The site on the toxin HigB-2 posed a problem of mixed chemistry. Its largely helical surface set aromatic and aliphatic groups among many lysines, arginines and glutamates, so a binder had to cover nonpolar patches while accommodating the charges beside them.

Target sequence: MKLLKWIGSSKKDLRKFPKEVQEAIGFALRRAQEGKKYNNAKRLKGIKATELIERDRSGTYRAVYTTEIKNIVYVLHAFQKKSKRGIKTPIQEINLIKQRLKEVKILNNQVKK

Starting 73-residue minibinder: QLIKIDLKFAQKILDLVYAIGEKTGSPHEATKEAIEIFKKEGSEDSKKAAADLESLLNNKNGWLEFLDKYQPQ

Here is the predicted structure of the unmutated complex.
């Protein structure tokens, strides 16, 4: 079973989500740790990361993780999409995901040496 | 509290919840259904499983704390 690691404020941000959203995301993250897929997980185009999308009466919530680096699930970002228009991840969130993915790669290169 | 669950026992509980959640698409309802299954089974281990799942459902951050606590060493 893979380890689970939280990057930046990702756990703190996820703890703010509604209980049912936390349950759904938690269930999916445990699946990722077991090397199994969950129905609500979609790969981000052009980024080696997976996005979970959970809808609630209070809004749409997203969590982004990667399993592509070592035998670890890295949770890169968790956020509520504030705009109700469109399904695309806002560019601000994409930029943070890319930054945190670079940080994970640096950490793993340092461990290799 | 979730801190008393050992890793093997926690894995069995999650395997049941996962199997139900895969079919229903609702982790919350799957956890509720698993609680009822363990209560009907009635052994001391099953009663403990039901109590631990109830505590997990009743705490806002229960799943996140469970994930952090019950990782491989």
């Amino acid at each position: 079973m893979k380890l689970l690691k939280w990057i930046g404020s990702s756990k703190k941000d996820l703890r703010k989500f509604p209980k049912e959203v936390q349950e759904a995301i938690g269930f999916a993250l445990r699946r990722a740790q077991e090397g199994k897929k969950y129905n609500n997980a979609k790969r981000l185009k052009g980024i080696k990361a997976t996005e979970l999308i959970e809808r609630d009466r209070s809004g749409t919530y997203r969590a982004v993780y990667t399993t592509e680096i070592k035998n670890i699930v890295y949770v890169l970002h968790a956020f509520q999409k504030k705009s109700k228009r469109g399904i695309k991840t806002p560019i601000q969130e994409i930029n943070l995901i890319k930054q945190r993915l670079k940080e994970v790669k640096i950490l793993n290169n340092q461990v290799k040496k | 509290q979730l801190i008393k669950i050992d890793l093997k026992f926690a894995q069995k509980i999650l395997d049941l919840v996962y199997a139900i959640g895969e079919k229903t698409g609702s982790p919350h309802e799957a956890t509720k259904e698993a609680i009822e299954i363990f209560k009907k089974e009635g052994s001391e281990d099953s009663k403990k499983a039901a109590a631990d799942l109830e505590s997990l459902l009743n705490n806002k951050n229960g799943w996140l704390e469970f994930l952090d606590k019950y990782q491989p060493q």

All structures and outcomes described here came from computation, and none was measured in the laboratory. In the starting model, the binder's first two helices lay against target Glu23, Phe27, Arg30 and Arg31, a loop passed target Lys19, and the fourth helix and tail reached toward target Trp6 and Leu4. Each round tested one change against the incumbent, the best design up to that point.

Round 1 tested N59K at a binder loop asparagine that only grazed target Lys19. Predicted affinity was essentially unchanged, and the incumbent stayed. The lysine remained just as peripheral, which probably explained the tolerance, although a few contacts shifted elsewhere.

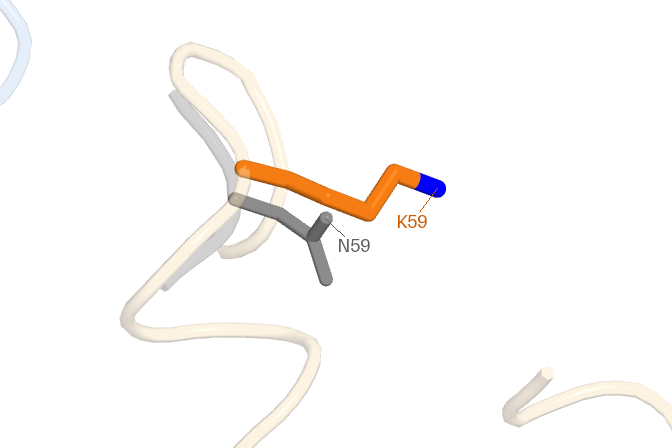
Close-up of N59K, with the old side chain gray and the new one orange; target residues, blue in these views, are too distant to appear here. Each close-up shows one of several predicted models, with close polar atoms joined by dashes; the description keeps to bonds found in a majority of the models.

In round 2, E22Q removed a charge from the binder's first helix, where Glu22 had marginal contact with target Arg31. The change made no appreciable difference to predicted affinity and was not kept. Gln22 merely brushed target Asn39, suggesting that neither side chain contributed much in this pose.

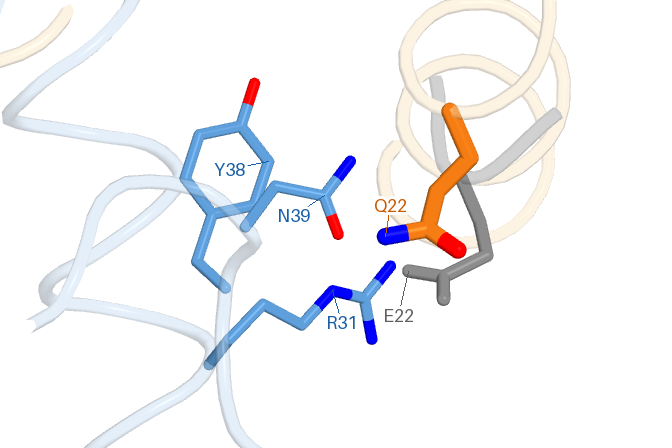
E22Q beside target Arg31, Tyr38 and Asn39.

Round 3 introduced K60M in the binder loop, replacing a lysine that rested against target Lys19. Predicted affinity decreased sharply, and the change was rejected. No reliable pose emerged. Because methionine retains much of lysine's length but lacks its amine, the polar tip may have mattered.

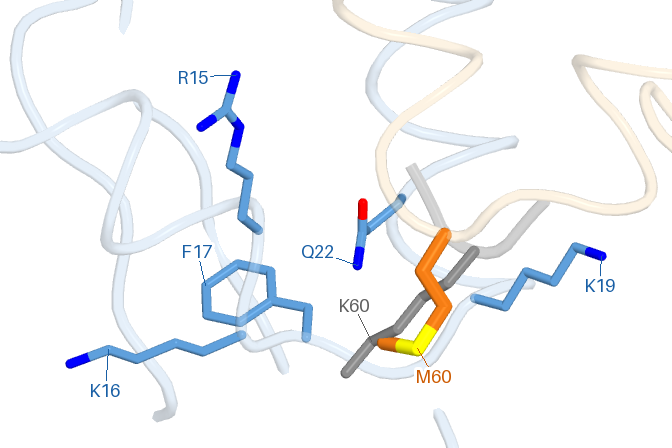
K60M with target Arg15, Lys16, Phe17, Lys19 and Gln22.

E65H, in round 4, replaced a glutamate in the binder's fourth helix that formed salt bridges with target Lys11 and Arg15. Predicted affinity held level, leaving the incumbent in place. His65 made no persistent target contact, while binder Trp63 gained packing against target Gly26. The salt bridges appeared dispensable, perhaps because exposed ion pairs compete with water.

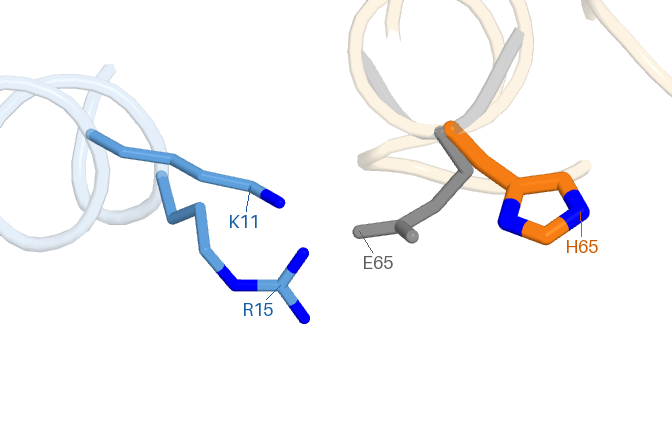
E65H near target Lys11 and Arg15.

Round 5 returned to binder Lys60, the neighbor of target Lys19, with K60H. The result was a comparable predicted affinity, and lysine was retained. His60 lay against target Pro18 and Lys19 and hydrogen-bonded to Gln22 and the Phe17 backbone. A side chain able to form hydrogen bonds could apparently stand in for lysine without matching its length.

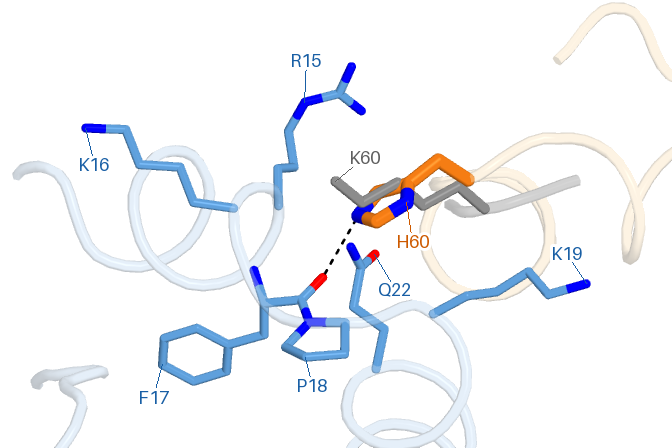
K60H among target Arg15, Lys16, Phe17, Pro18, Lys19 and Gln22.

In round 6, L64M altered a leucine in the binder's fourth helix that sat against target Trp6, Leu14 and Arg15. Predicted affinity barely moved, and the change was set aside. Methionine reached the same residues, so this patch seemed to accept either hydrophobic shape.

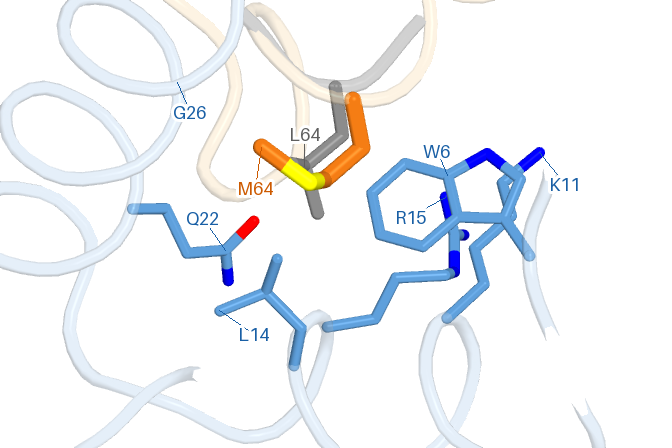
L64M with target Trp6, Leu14, Arg15 and neighboring residues.

Round 7 applied T31I to the binder's second helix, where threonine had no consistent contact with the target. Predicted affinity increased, and this design became the incumbent. Ile31 packed against target Glu23, and binder Tyr18 and Lys60 gained hydrogen bonds to the target backbone, although some contacts elsewhere lapsed. The larger, nonpolar side chain probably filled space along the glutamate's methylene groups.

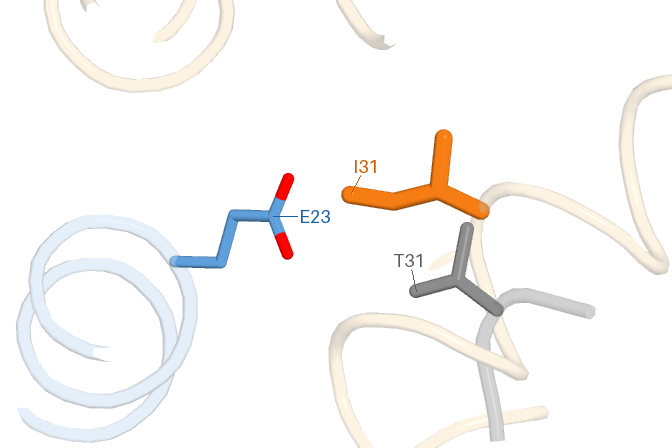
T31I beside target Glu23.

Round 8 tested H28F in the same helix, where histidine contacted target Glu20 and Glu23 and hydrogen-bonded to the latter. A decrease in predicted affinity followed, so histidine stayed. Phe28 preserved the packing but could not supply the hydrogen bond. Placing a nonpolar ring beside the carboxylates, with no donor to satisfy them, was the likely cost.

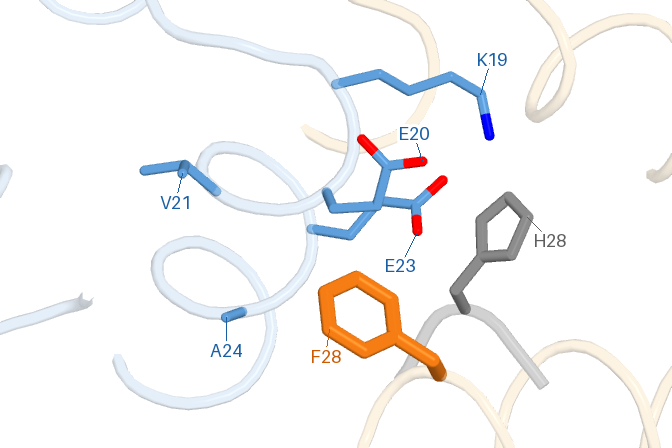
H28F facing target Glu20, Glu23, Ala24 and their neighbors.

In round 9, K60R replaced the binder lysine that now both touched target Lys19 and hydrogen-bonded to the Lys16 backbone. The change increased predicted affinity and was carried forward. Arg60 lay against target Pro18 and Lys19. Its broad guanidinium group may have covered this loop better while keeping hydrogen-bond donors near the backbone carbonyls, though the contacts alone did not establish this.

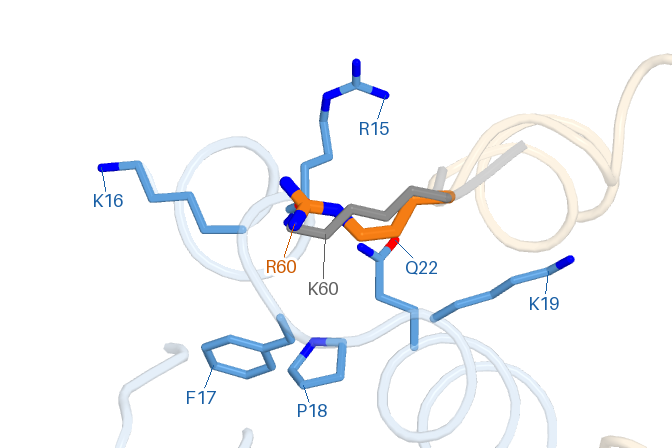
K60R alongside the target segment from Arg15 to Lys19, and Gln22.

Q71L, in round 10, altered a glutamine in the binder's tail that packed against target Leu4 and hydrogen-bonded to its backbone. Predicted affinity decreased steeply, and the incumbent stood. The complex could not be modelled with confidence. Leucine has no side-chain amide to pair with a strand backbone, so the tail may have lost an anchor.

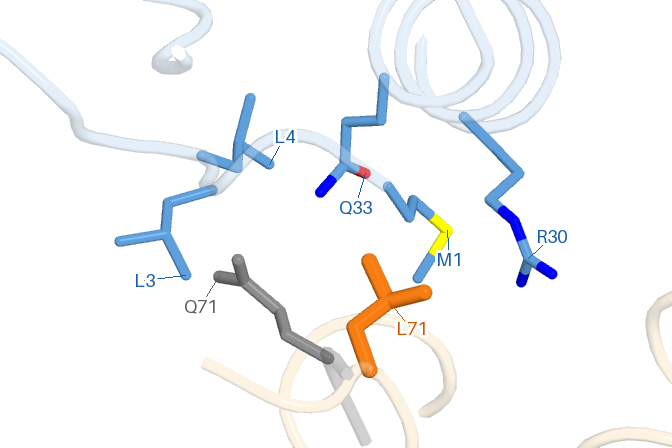
Q71L with target Met1, Leu3, Leu4, Arg30 and Gln33.

Round 11 made L14M in the binder's first helix, where leucine was by then only in faint contact with target Arg30. Predicted affinity decreased, and the change was dropped. Met14 packed against Arg30, while binder Arg60 traded its contact with target Lys19 for a hydrogen bond to the Phe17 backbone. These contacts did not clearly explain the loss.

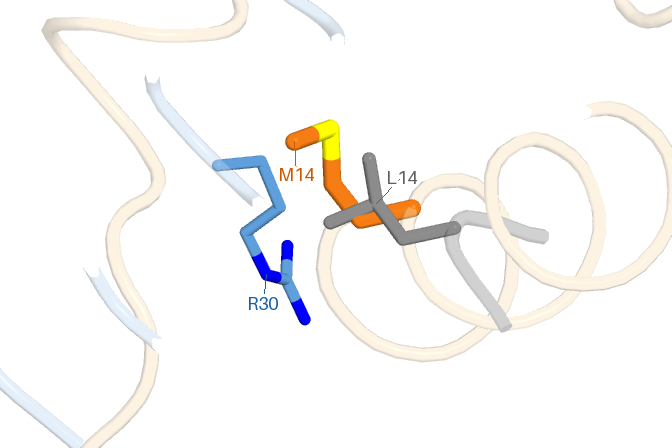
L14M next to target Arg30.

In round 12, R60L replaced the binder arginine lying against target Pro18 and Lys19. The decrease in predicted affinity was large, and arginine was retained. As with methionine, no dependable pose was obtained. Taken together, the variants suggested that position 60 needed a polar, hydrogen-bonding group, since lysine, histidine and arginine were accommodated and both nonpolar substitutes were not.

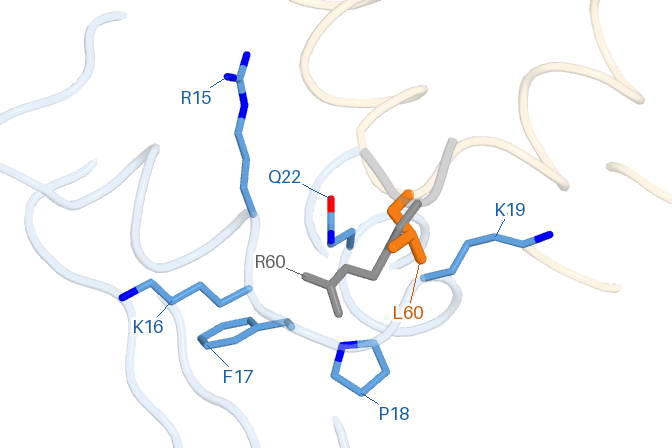
R60L with target Arg15, Lys16, Phe17, Pro18, Lys19 and Gln22.

Round 13 introduced V17A in the binder's first helix, where valine now scarcely reached target Phe27. Predicted affinity increased, giving a new incumbent. Despite being smaller, Ala17 packed against Phe27. Binder Tyr18 gained a hydrogen bond to that residue's backbone and binder Gln11 one to target Glu34, while contacts near target Lys19 and Glu20 were lost. Removing the branched side chain plausibly let the helix settle closer to the ring.

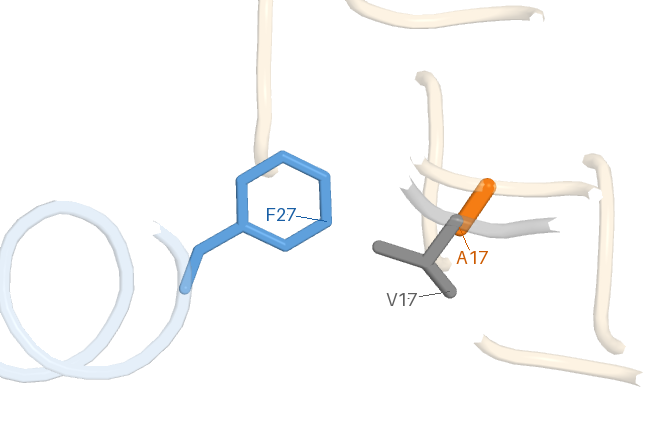
V17A at target Phe27, with the old binder superimposed on the new pose.

Y70A, in round 14, truncated a tyrosine in the binder's tail whose contact with target Arg30 was a hydrogen bond from its main chain. The change was adopted after an increase in predicted affinity. Ala70 kept that bond. Elsewhere, binder Gln11 and Tyr18 reached target Met1 and Tyr38, respectively, and the backbone of binder Asn58 bonded to target Lys19, while binder Arg60 and Asn61 lost some hydrogen bonds. The ring was apparently unnecessary, and its removal may have allowed a better overall fit.

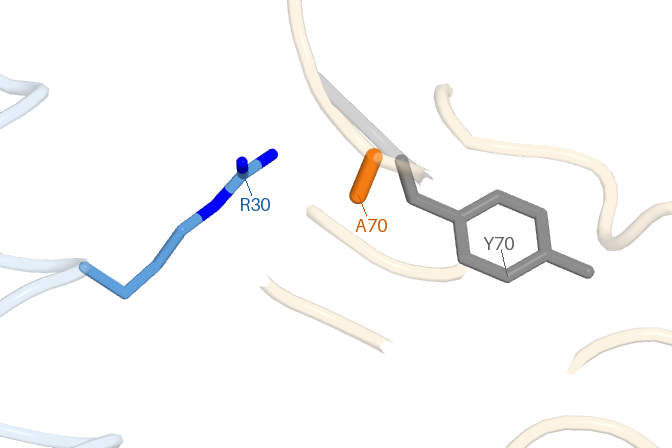
Y70A beside target Arg30.

Round 15 tested N58A in the binder's third helix, at the asparagine whose backbone bonded to target Lys19. Predicted affinity decreased substantially, and the incumbent was kept. Ala58 had no stable target contact, and the more distant binder residues Gln11 and Tyr18 also lost interactions. Since alanine has the same backbone groups, the effect was presumably indirect, with asparagine helping to shape the helix end and the adjoining loop.

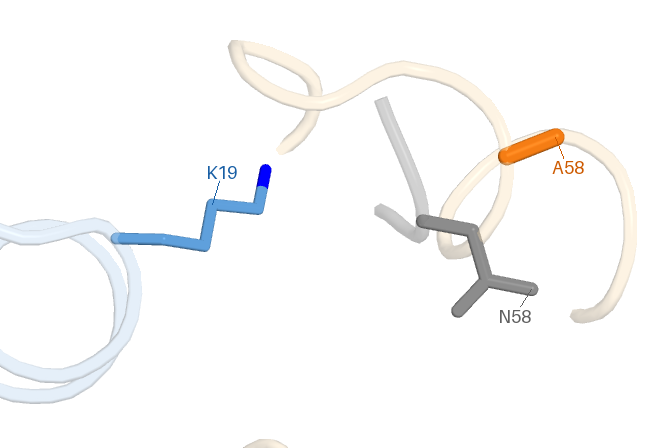
N58A near target Lys19.

In round 16, L14M was applied to the updated incumbent, in which binder Leu14 lightly touched target Phe27 and Arg30. Predicted affinity again decreased, and leucine remained. Met14 packed against Phe27, but binder Tyr18 lost contact with target Tyr38. In both backgrounds, methionine gained a local contact yet fared worse, suggesting that leucine better supported the placement of the helix.

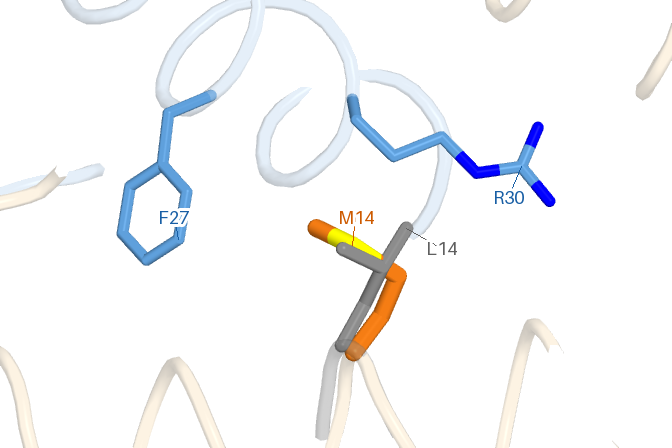
L14M with target Phe27 and Arg30.

The best design overall was the one from round 14, carrying V17A/T31I/K60R/Y70A. Its predicted affinity was much higher than that of the starting design, and its interface was modelled with confidence.

Final sequence: QLIKIDLKFAQKILDLAYAIGEKTGSPHEAIKEAIEIFKKEGSEDSKKAAADLESLLNNRNGWLEFLDKAQPQ

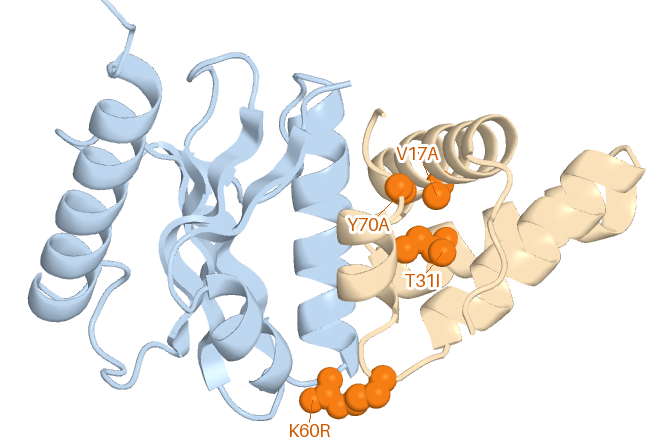
The final complex, with the target pale blue, the binder pale orange and the side chains that differ from the start shown as orange spheres.

For this target, the predictions favored close nonpolar packing bordered by well-placed hydrogen bonds. Around target Glu23 and Phe27, they favored a small residue at binder position 17, isoleucine at 31 and a hydrogen-bonding histidine at 28. Binder Tyr18, Pro27 and Trp63 completed that patch in the final model, though they were never varied. Near target Trp6, binder Leu64 and Leu67 supplied hydrophobic contact, with methionine tolerated at 64, and binder Asp68 engaged target Trp6 and Lys11.

At the edges, the predictions favored a polar donor at binder position 60, preferably arginine, which in the final model bonded to the backbone of target Arg15 and Phe17. They also favored glutamine at 71 against the target's Leu4 backbone, asparagine at 58 and alanine at 70. Binder positions 22, 59 and 65 tolerated the charge changes tried. The changes to avoid were nonpolar replacements at binder positions 28, 58, 60 and 71, and methionine at 14.